Editing a nanobody against a DUF4253 domain-containing protein

Target, a DUF4253 domain-containing protein from Gammaproteobacteria: MNEFDIIKEKKTNGANYDLSSEDIINKLIDWNSKYGVSISHVDHNRFEISFTTLPDNLEALAQDIYSFCPDIIEQGYGCLDEMIEMFEESEQLIPDSIKEQIEGVDLNDDGYGLKVLQNVMSKDKKLVLWWD

Starting nanobody (VHH): EVKLVESGGGLVQPGGSLRLSCAASGSTVVFFLMGWYRQTPGKQRDLVADIGFTGRTNYGDSVKGRFTISRDNTKNTVYLQMNSLKPEDTAVYYCYGFFTPTSEYWGQGTQVTVSS

Computed backbone of the complex, before any changes:
């Protein structure tokens, strides 16, 4: 029994990035062999992933995740500077969750989203992956 | 605690229009993705539409060209404009969103009924 068969059942894919359900399953099998993974909240274009074990240095894994799921940066963690600007322009307080995610990260760095991704992974070992 | 609250559902004739709204309340957050699913009795929830923080949209095949999703990021609110409604659009419509690291949020649902 394949623990990732739910991906087939839900027909989960990243069609906007030419990523099939089979491509996703193959990636999950690979990550499971290296880190131990489980998935939940599986839907047509997203799921939550949990890692059992992470490497001490997250840079290579973060890049691998970004290559597999570009939206986690392009529509997520790489947009925090825009989100902060929105709160400031609206005279609203910046959410504590954003402050925690950017701790120690220079938002002027072009690649800052990958550093934020590493911060998030180091705290929770969990991510939402999505393709929109 | 963050809570999603839908409004705008109701009874409408075929060919009519409705506008759904969903607002987040509670703690200040920004959803990476917000959207709408719908469910008819005995079936799984189906995607209607979703929209990312940057404005990128995705639509279910059966609603393309008839429904339009939009969002107001400063109000943490998502809207669904439903035009040219058909009886097969009758369902409970659920607002959905997530923000990182891992939280998935659903509204309680609002009934849309399309009947002559």
């Amino acid at each position: 029994m394949n623990e990732f068969d739910i991906i087939k059942e839900k027909k989960t894919n990243g069609a906007n990035y030419d990523l099939s359900s089979e491509d996703i399953i193959n990636k999950l099998i690979d990550w499971n062999s290296k880190y131990g993974v489980s998935i939940s909240h599986v839907d047509h274009n997203r799921f939550e992933i949990s890692f059992t074990t992470l490497p001490d240095n997250l840079e290579a894994l973060a890049q691998d995740i970004y290559s597999f799921c570009p939206d986690i940066i392009e529509q997520g963690y790489g947009c925090l500077d825009e989100m902060i600007e929105m709160f400031e322009e609206s005279e609203q307080l910046i959410p504590d969750s954003i402050k925690e995610q950017i701790e120690g990260v220079d938002l002027n760095d072009d690649g800052y989203g990958l550093k934020v991704l590493q911060n998030v992974m180091s705290k929770d070992k969990k991510l939402v992956l999505w393709w929109d | 605690e963050v809570k999603l609250v839908e409004s705008g559902g109701g009874l409408v004739q075929p060919g009519g229009s409705l506008r759904l709204s969903c607002a987040a309340s509670g703690s200040t957050v920004v959803f990476f993705l917000m959207g709408w699913y719908r469910q008819t009795p005995g079936k799984q929830r189906d995607l209607v539409a979703d929209i990312g923080f940057t404005g990128r949209t995705n639509y279910g095949d059966s609603v393309k060209g008839r429904f339009t999703i939009s969002r107001d990021n400063t109000k943490n609110t998502v809207y669904l404009q439903m035009n040219s409604l058909k009886p097969e659009d009758t369902a409970v419509y659920y607002c959905y969103g997530f923000f990182t690291p891992t939280s998935e949020y659903w509204g309680q649902g609002t009934q849309v009924t399309v009947s002559s």

The site included a largely hydrophobic patch of the target (Y77, C79, M83, M86, F87) beside a strand surface bearing R46, V128 and W130, bordered by polar residues such as D71, E74, Q75 and D132. The binder met it with all three CDRs and part of its framework. Residues are numbered sequentially along each chain, not by an antibody scheme. All structures and binding effects here were computed, and none was measured. Each candidate was built from and compared with the parent, the best design up to that point, and every edit refers to the binder.

T28Y/E104L gave a large predicted loss. In the parent, T28 of CDR1 rested on target F87 and P95, and E104 of CDR3 lay against target H41. The candidate could not be placed reliably on the target, so there were no new contacts to interpret, and neither edit could be singled out.

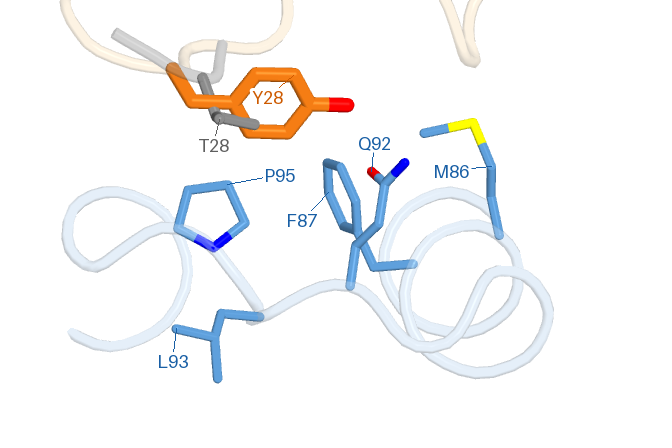
T28Y near target F87, Q92 and P95, with the old side chain gray, the new one orange and target residues blue. Throughout, dashed lines are the polar contacts of just the one model drawn; the text follows the consensus of the predictions, so the two can differ.

Y96D, in CDR3, was computed to be unfavorable. The tyrosine had both hydrogen-bonded to target R46 and packed against it. Aspartate made a salt bridge instead, but the packing went, as did the hydrogen bond from binder Y37 to target D43. The ring's cover of the arginine was probably worth more than a charge pair.

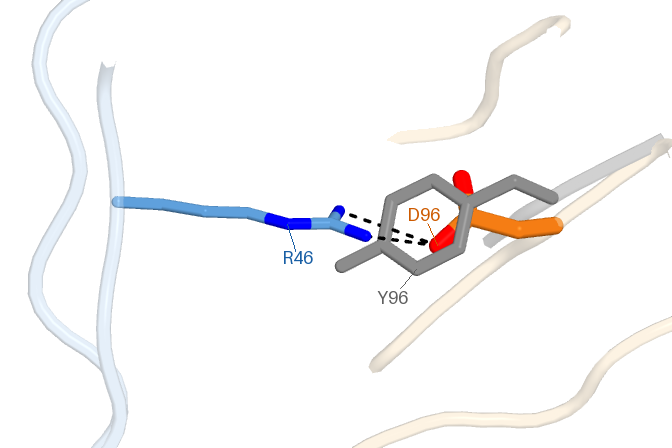
Y96D beside target R46.

A large predicted loss followed from T54S/Y96Q/F98P/E104L. The edits altered a CDR2 hydrogen-bond partner of target Q75, the contact with H41, and the CDR3 rings that lay on R46, V128 and W130. No dependable pose emerged. Proline may also have distorted the base of CDR3, though its effect was not separable.

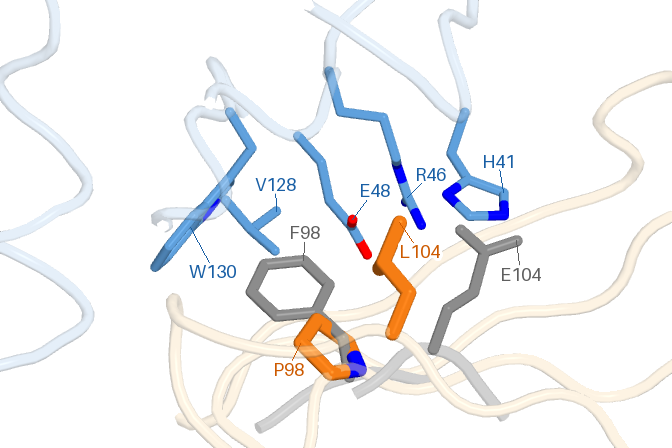
E104L and F98P with target H41, R46, V128 and W130.

T28Q/F32H/F53N/P101D was computed to be strongly unfavorable. F32 of CDR1 had nestled among target G76, Y77, L80, M83 and W130, whereas histidine kept only W130. F53 of CDR2 had covered C79, E82, M83 and M86, whereas asparagine merely grazed Q75. Q28 and D101 hardly reached the target, and binder R56 lost its salt bridge to D71. Together, the polar replacements appeared to strip the cover from the hydrophobic patch.

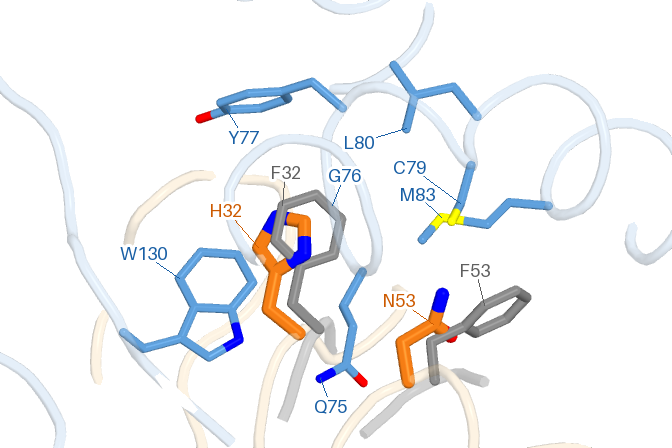
F32H and F53N with target Y77, C79, M83 and W130.

V30S/F32L, both in CDR1, also produced a large predicted loss. Serine kept valine's contact with target F87 but not M83. Leucine held G76, M83 and W130 but let go of Y77 and L80. Either reduction in nonpolar contact could have been responsible.

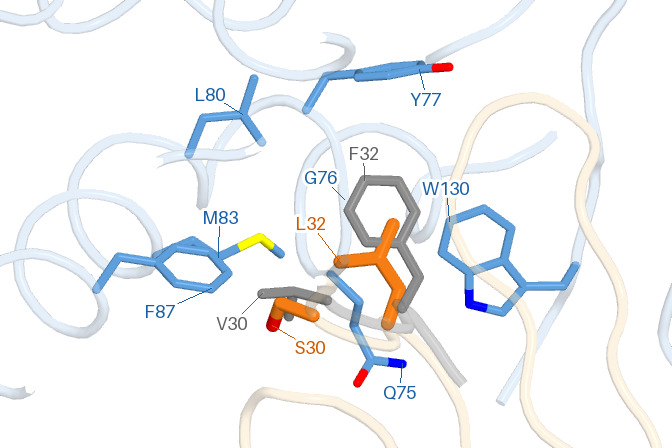
F32L and V30S with target Y77, L80, M83, F87 and W130.

For T28N/D50L/Y96L/P101L, the predicted loss was again large. N28 traded packing on target F87 and P95 for a hydrogen bond to the L93 backbone. L50 removed a negative charge near target D132 but made little contact, and L96 only brushed R46. L101, in contrast, left proline's contact with D124 to pack on G76, Y77 and W130 and form a backbone hydrogen bond with V128. The combined result could not show what each edit was worth.

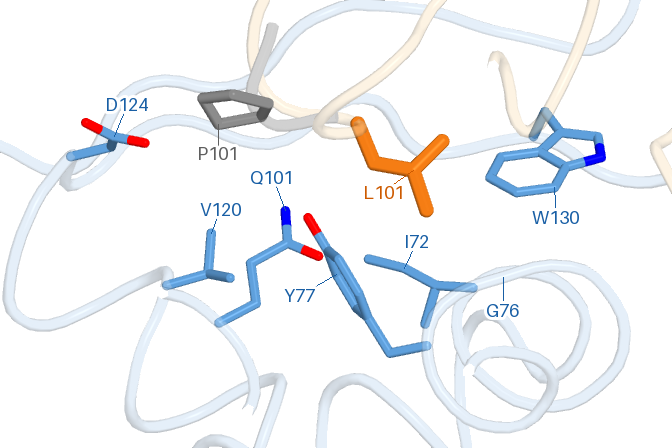
P101L with target G76, Y77, D124 and W130.

F53T alone was computed to be unfavorable. Threonine hydrogen-bonded to the backbone of target Q75 and still touched M83, but gave up C79, E82 and M86. The new bond apparently could not replace a broad ring lying across the helical surface.

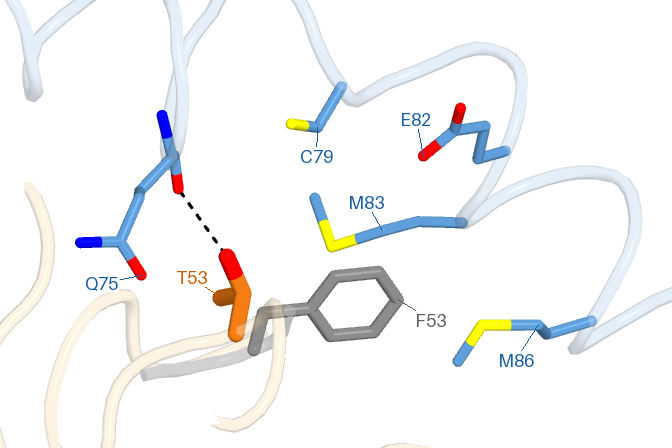
F53T with target Q75, C79, E82, M83 and M86.

T28S/F32L brought a predicted loss. Serine only skimmed target F87 and P95, and this time leucine retained just W130 from the pocket that F32 had filled. Leucine had now packed less extensively than phenylalanine in both pairings, although neither isolated it.

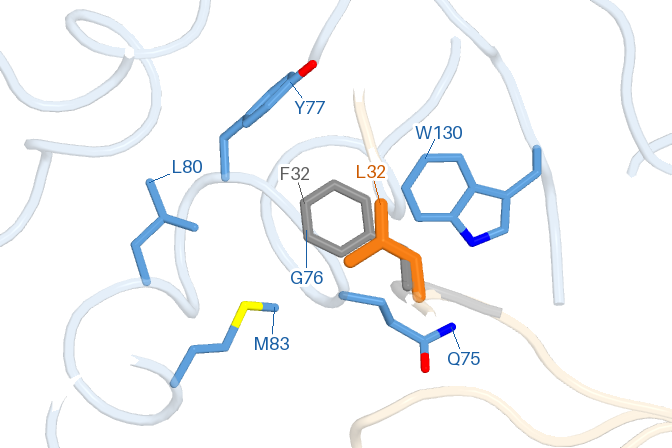
F32L with target Y77, L80, M83 and W130.

F53W/T54R, in CDR2, gave a predicted gain and became the parent. Tryptophan preserved the packing on target C79, E82, M83 and M86 and added a hydrogen bond to E82. Where threonine had simply hydrogen-bonded to Q75, arginine formed salt bridges with E74 and E82 and bonded to the backbone of E74 and G78. A large ring next to a long cation plausibly suited this hydrophobic surface with its acidic rim, but the credit belonged to the pair.

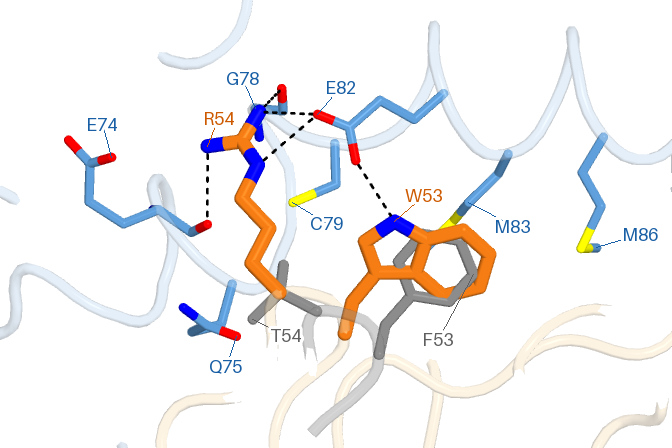
F53W and T54R with target E74, Q75, E82, M83 and M86.

T100E, in CDR3, was computed to be neutral and was not kept. In the new parent, T100 scarcely met target Q101, and glutamate made only glancing contact with Y77, S97 and Q101. Neither side chain seemed to contribute much in this setting.

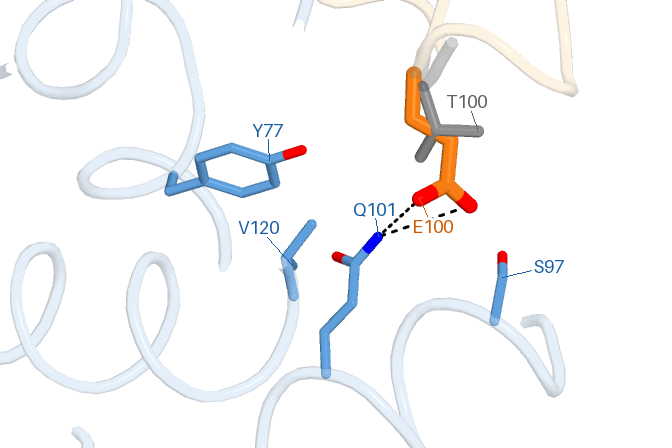
T100E near target Y77, S97 and Q101.

F32V/D50E was computed to be unfavorable. Valine reached only W130 in the target pocket. At CDR2 position 50, glutamate kept the hydrogen bond to target N45 and added one to H44 and a salt bridge to R46, while still sitting near the like-charged D132. Binder R54 also lost its salt bridge to E74. The added polar contacts may have been outweighed by the emptier pocket.

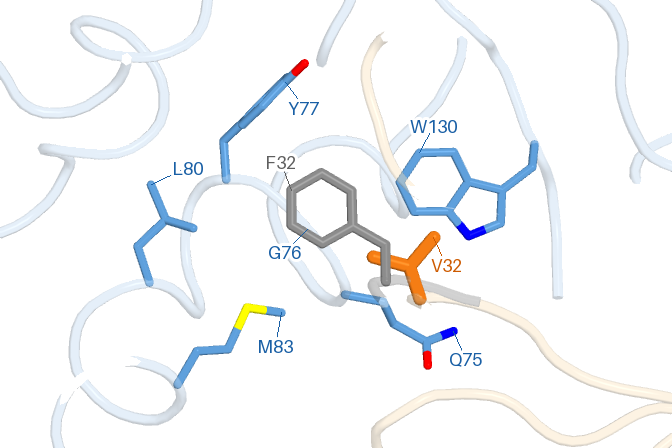
F32V with target Y77, L80, M83 and W130.

The single edit V30A caused a large predicted loss. Valine had packed on target M83 and F87, while alanine only grazed M86. The whole pose shifted, and binder F32 came away from G76, Y77 and L80. V30 therefore seemed to help seat CDR1, consistent with the earlier result for V30S/F32L.

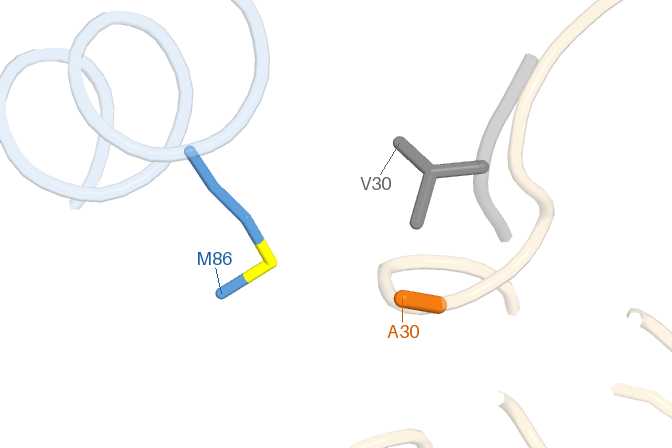
V30A near target M86, with the old binder laid onto the new pose.

F98L, in CDR3, was computed to be favorable and was carried forward. Leucine packed on target V128 and W130, just as phenylalanine had in the parent. Binder P101 gained contact with Y77, while F99 lost L80 and S97, and Y37 lost its bond to D43. These changes did not clearly explain the predicted gain.

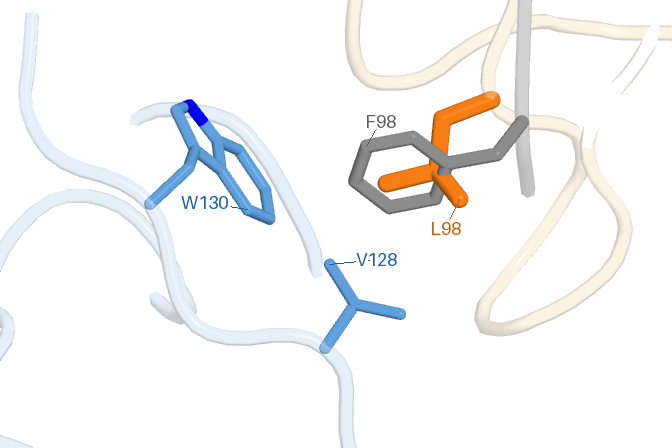
F98L against target V128 and W130.

T28G/V29G/T100E/P101L yielded a predicted gain, and the candidate became the parent. G28 gave up packing on target F87 and P95 for a backbone hydrogen bond to S97, and position 29 remained marginal to the interface. E100 bonded to both S97 and Q101, where T100 had by then reached S97 alone. Proline had touched only Y77, but L101 settled among I72, Y77, L127 and W130 and paired its backbone with that of V128, helped by an amide hydrogen that proline lacks. This was a plausible source of the improvement, but P101L had also appeared in an unfavorable combination and was never tried alone.

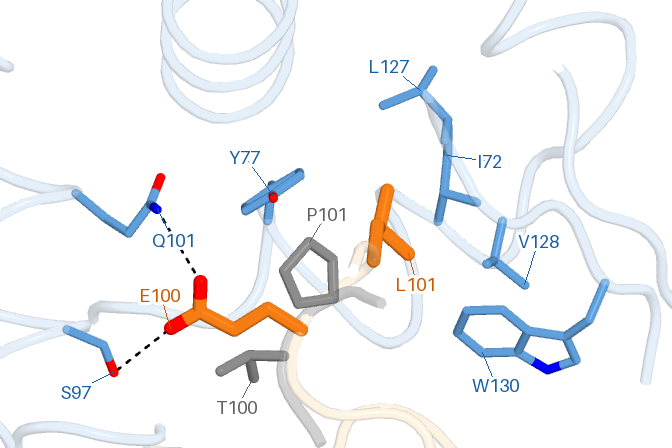
P101L and T100E with target I72, Y77, S97, Q101, V128 and W130.

F99L left predicted binding essentially unchanged, and the parent stood. This CDR3 phenylalanine had only brushed target S97, and leucine made no lasting contact, so there was probably little to lose.

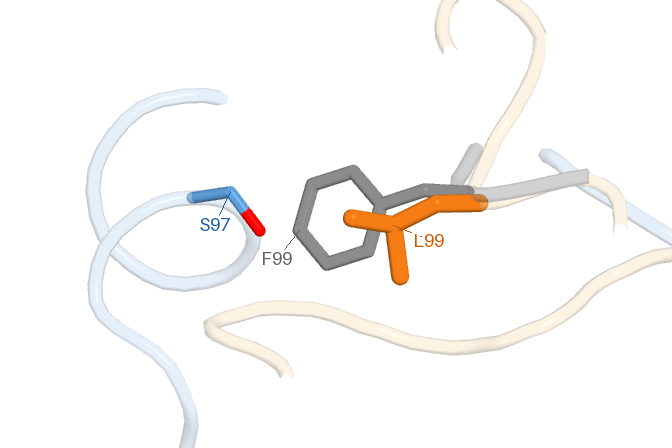
F99L near target S97.

D50Y/G55S/N58Y/L101S was computed to be strongly unfavorable. In the parent, D50 bonded to target N45, the G55 backbone to Q75, and N58 to the W131 backbone, while L101 filled its hydrophobic pocket. The candidate had no credible pose. Crowding in CDR2 and loss of the leucine were both possible causes.

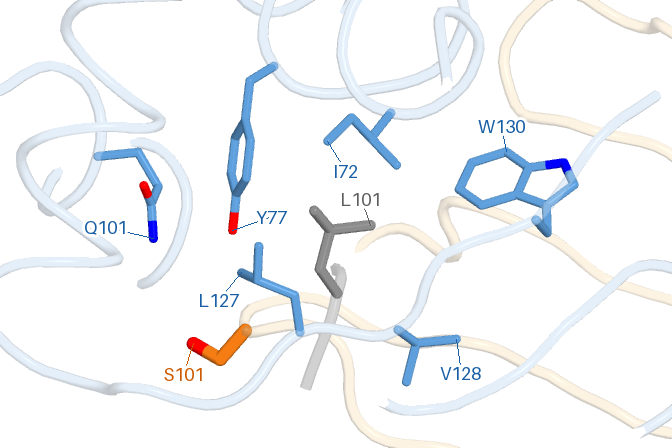
L101S with target I72, Y77, L127 and W130, the variant laid onto the earlier design's pose.

The best design overall carried T28G/V29G/F53W/T54R/F98L/T100E/P101L. It showed a large predicted gain over the start, with a confidently modelled interface.

Final nanobody: EVKLVESGGGLVQPGGSLRLSCAASGSGGVFFLMGWYRQTPGKQRDLVADIGWRGRTNYGDSVKGRFTISRDNTKNTVYLQMNSLKPEDTAVYYCYGLFELTSEYWGQGTQVTVSS

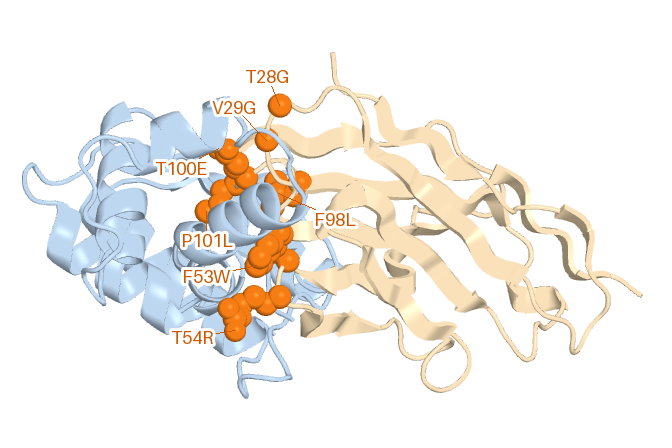
The final complex, with the target pale blue, the binder pale orange and side chains that differ from the start as orange spheres.

For this target, the predictions favor continuous nonpolar cover of the helical patch and neighboring strand. On the binder, that means valine at 30 against target M83 and F87, phenylalanine at 32 between Y77, M83 and W130, and a large aromatic at 53 over C79, M83 and M86. Leucine is preferred to phenylalanine at 98, on V128 and W130. Leucine at 101 fits among I72, Y77, L127 and W130, though its support comes from combined edits.

Around that core, the predictions favor binder arginines at 54 and 56 facing the target's acidic D71, E74 and E82, CDR2 backbone bonds to Q75, and tyrosine at 96 against R46. Positions 99 and 100 appear more tolerant, and glycines at 28 and 29 were accepted as part of a group. The changes to avoid are smaller or polar side chains at 30, 32 and 53, and, as at 53 and 96, giving up a well-packed ring for a hydrogen bond or salt bridge.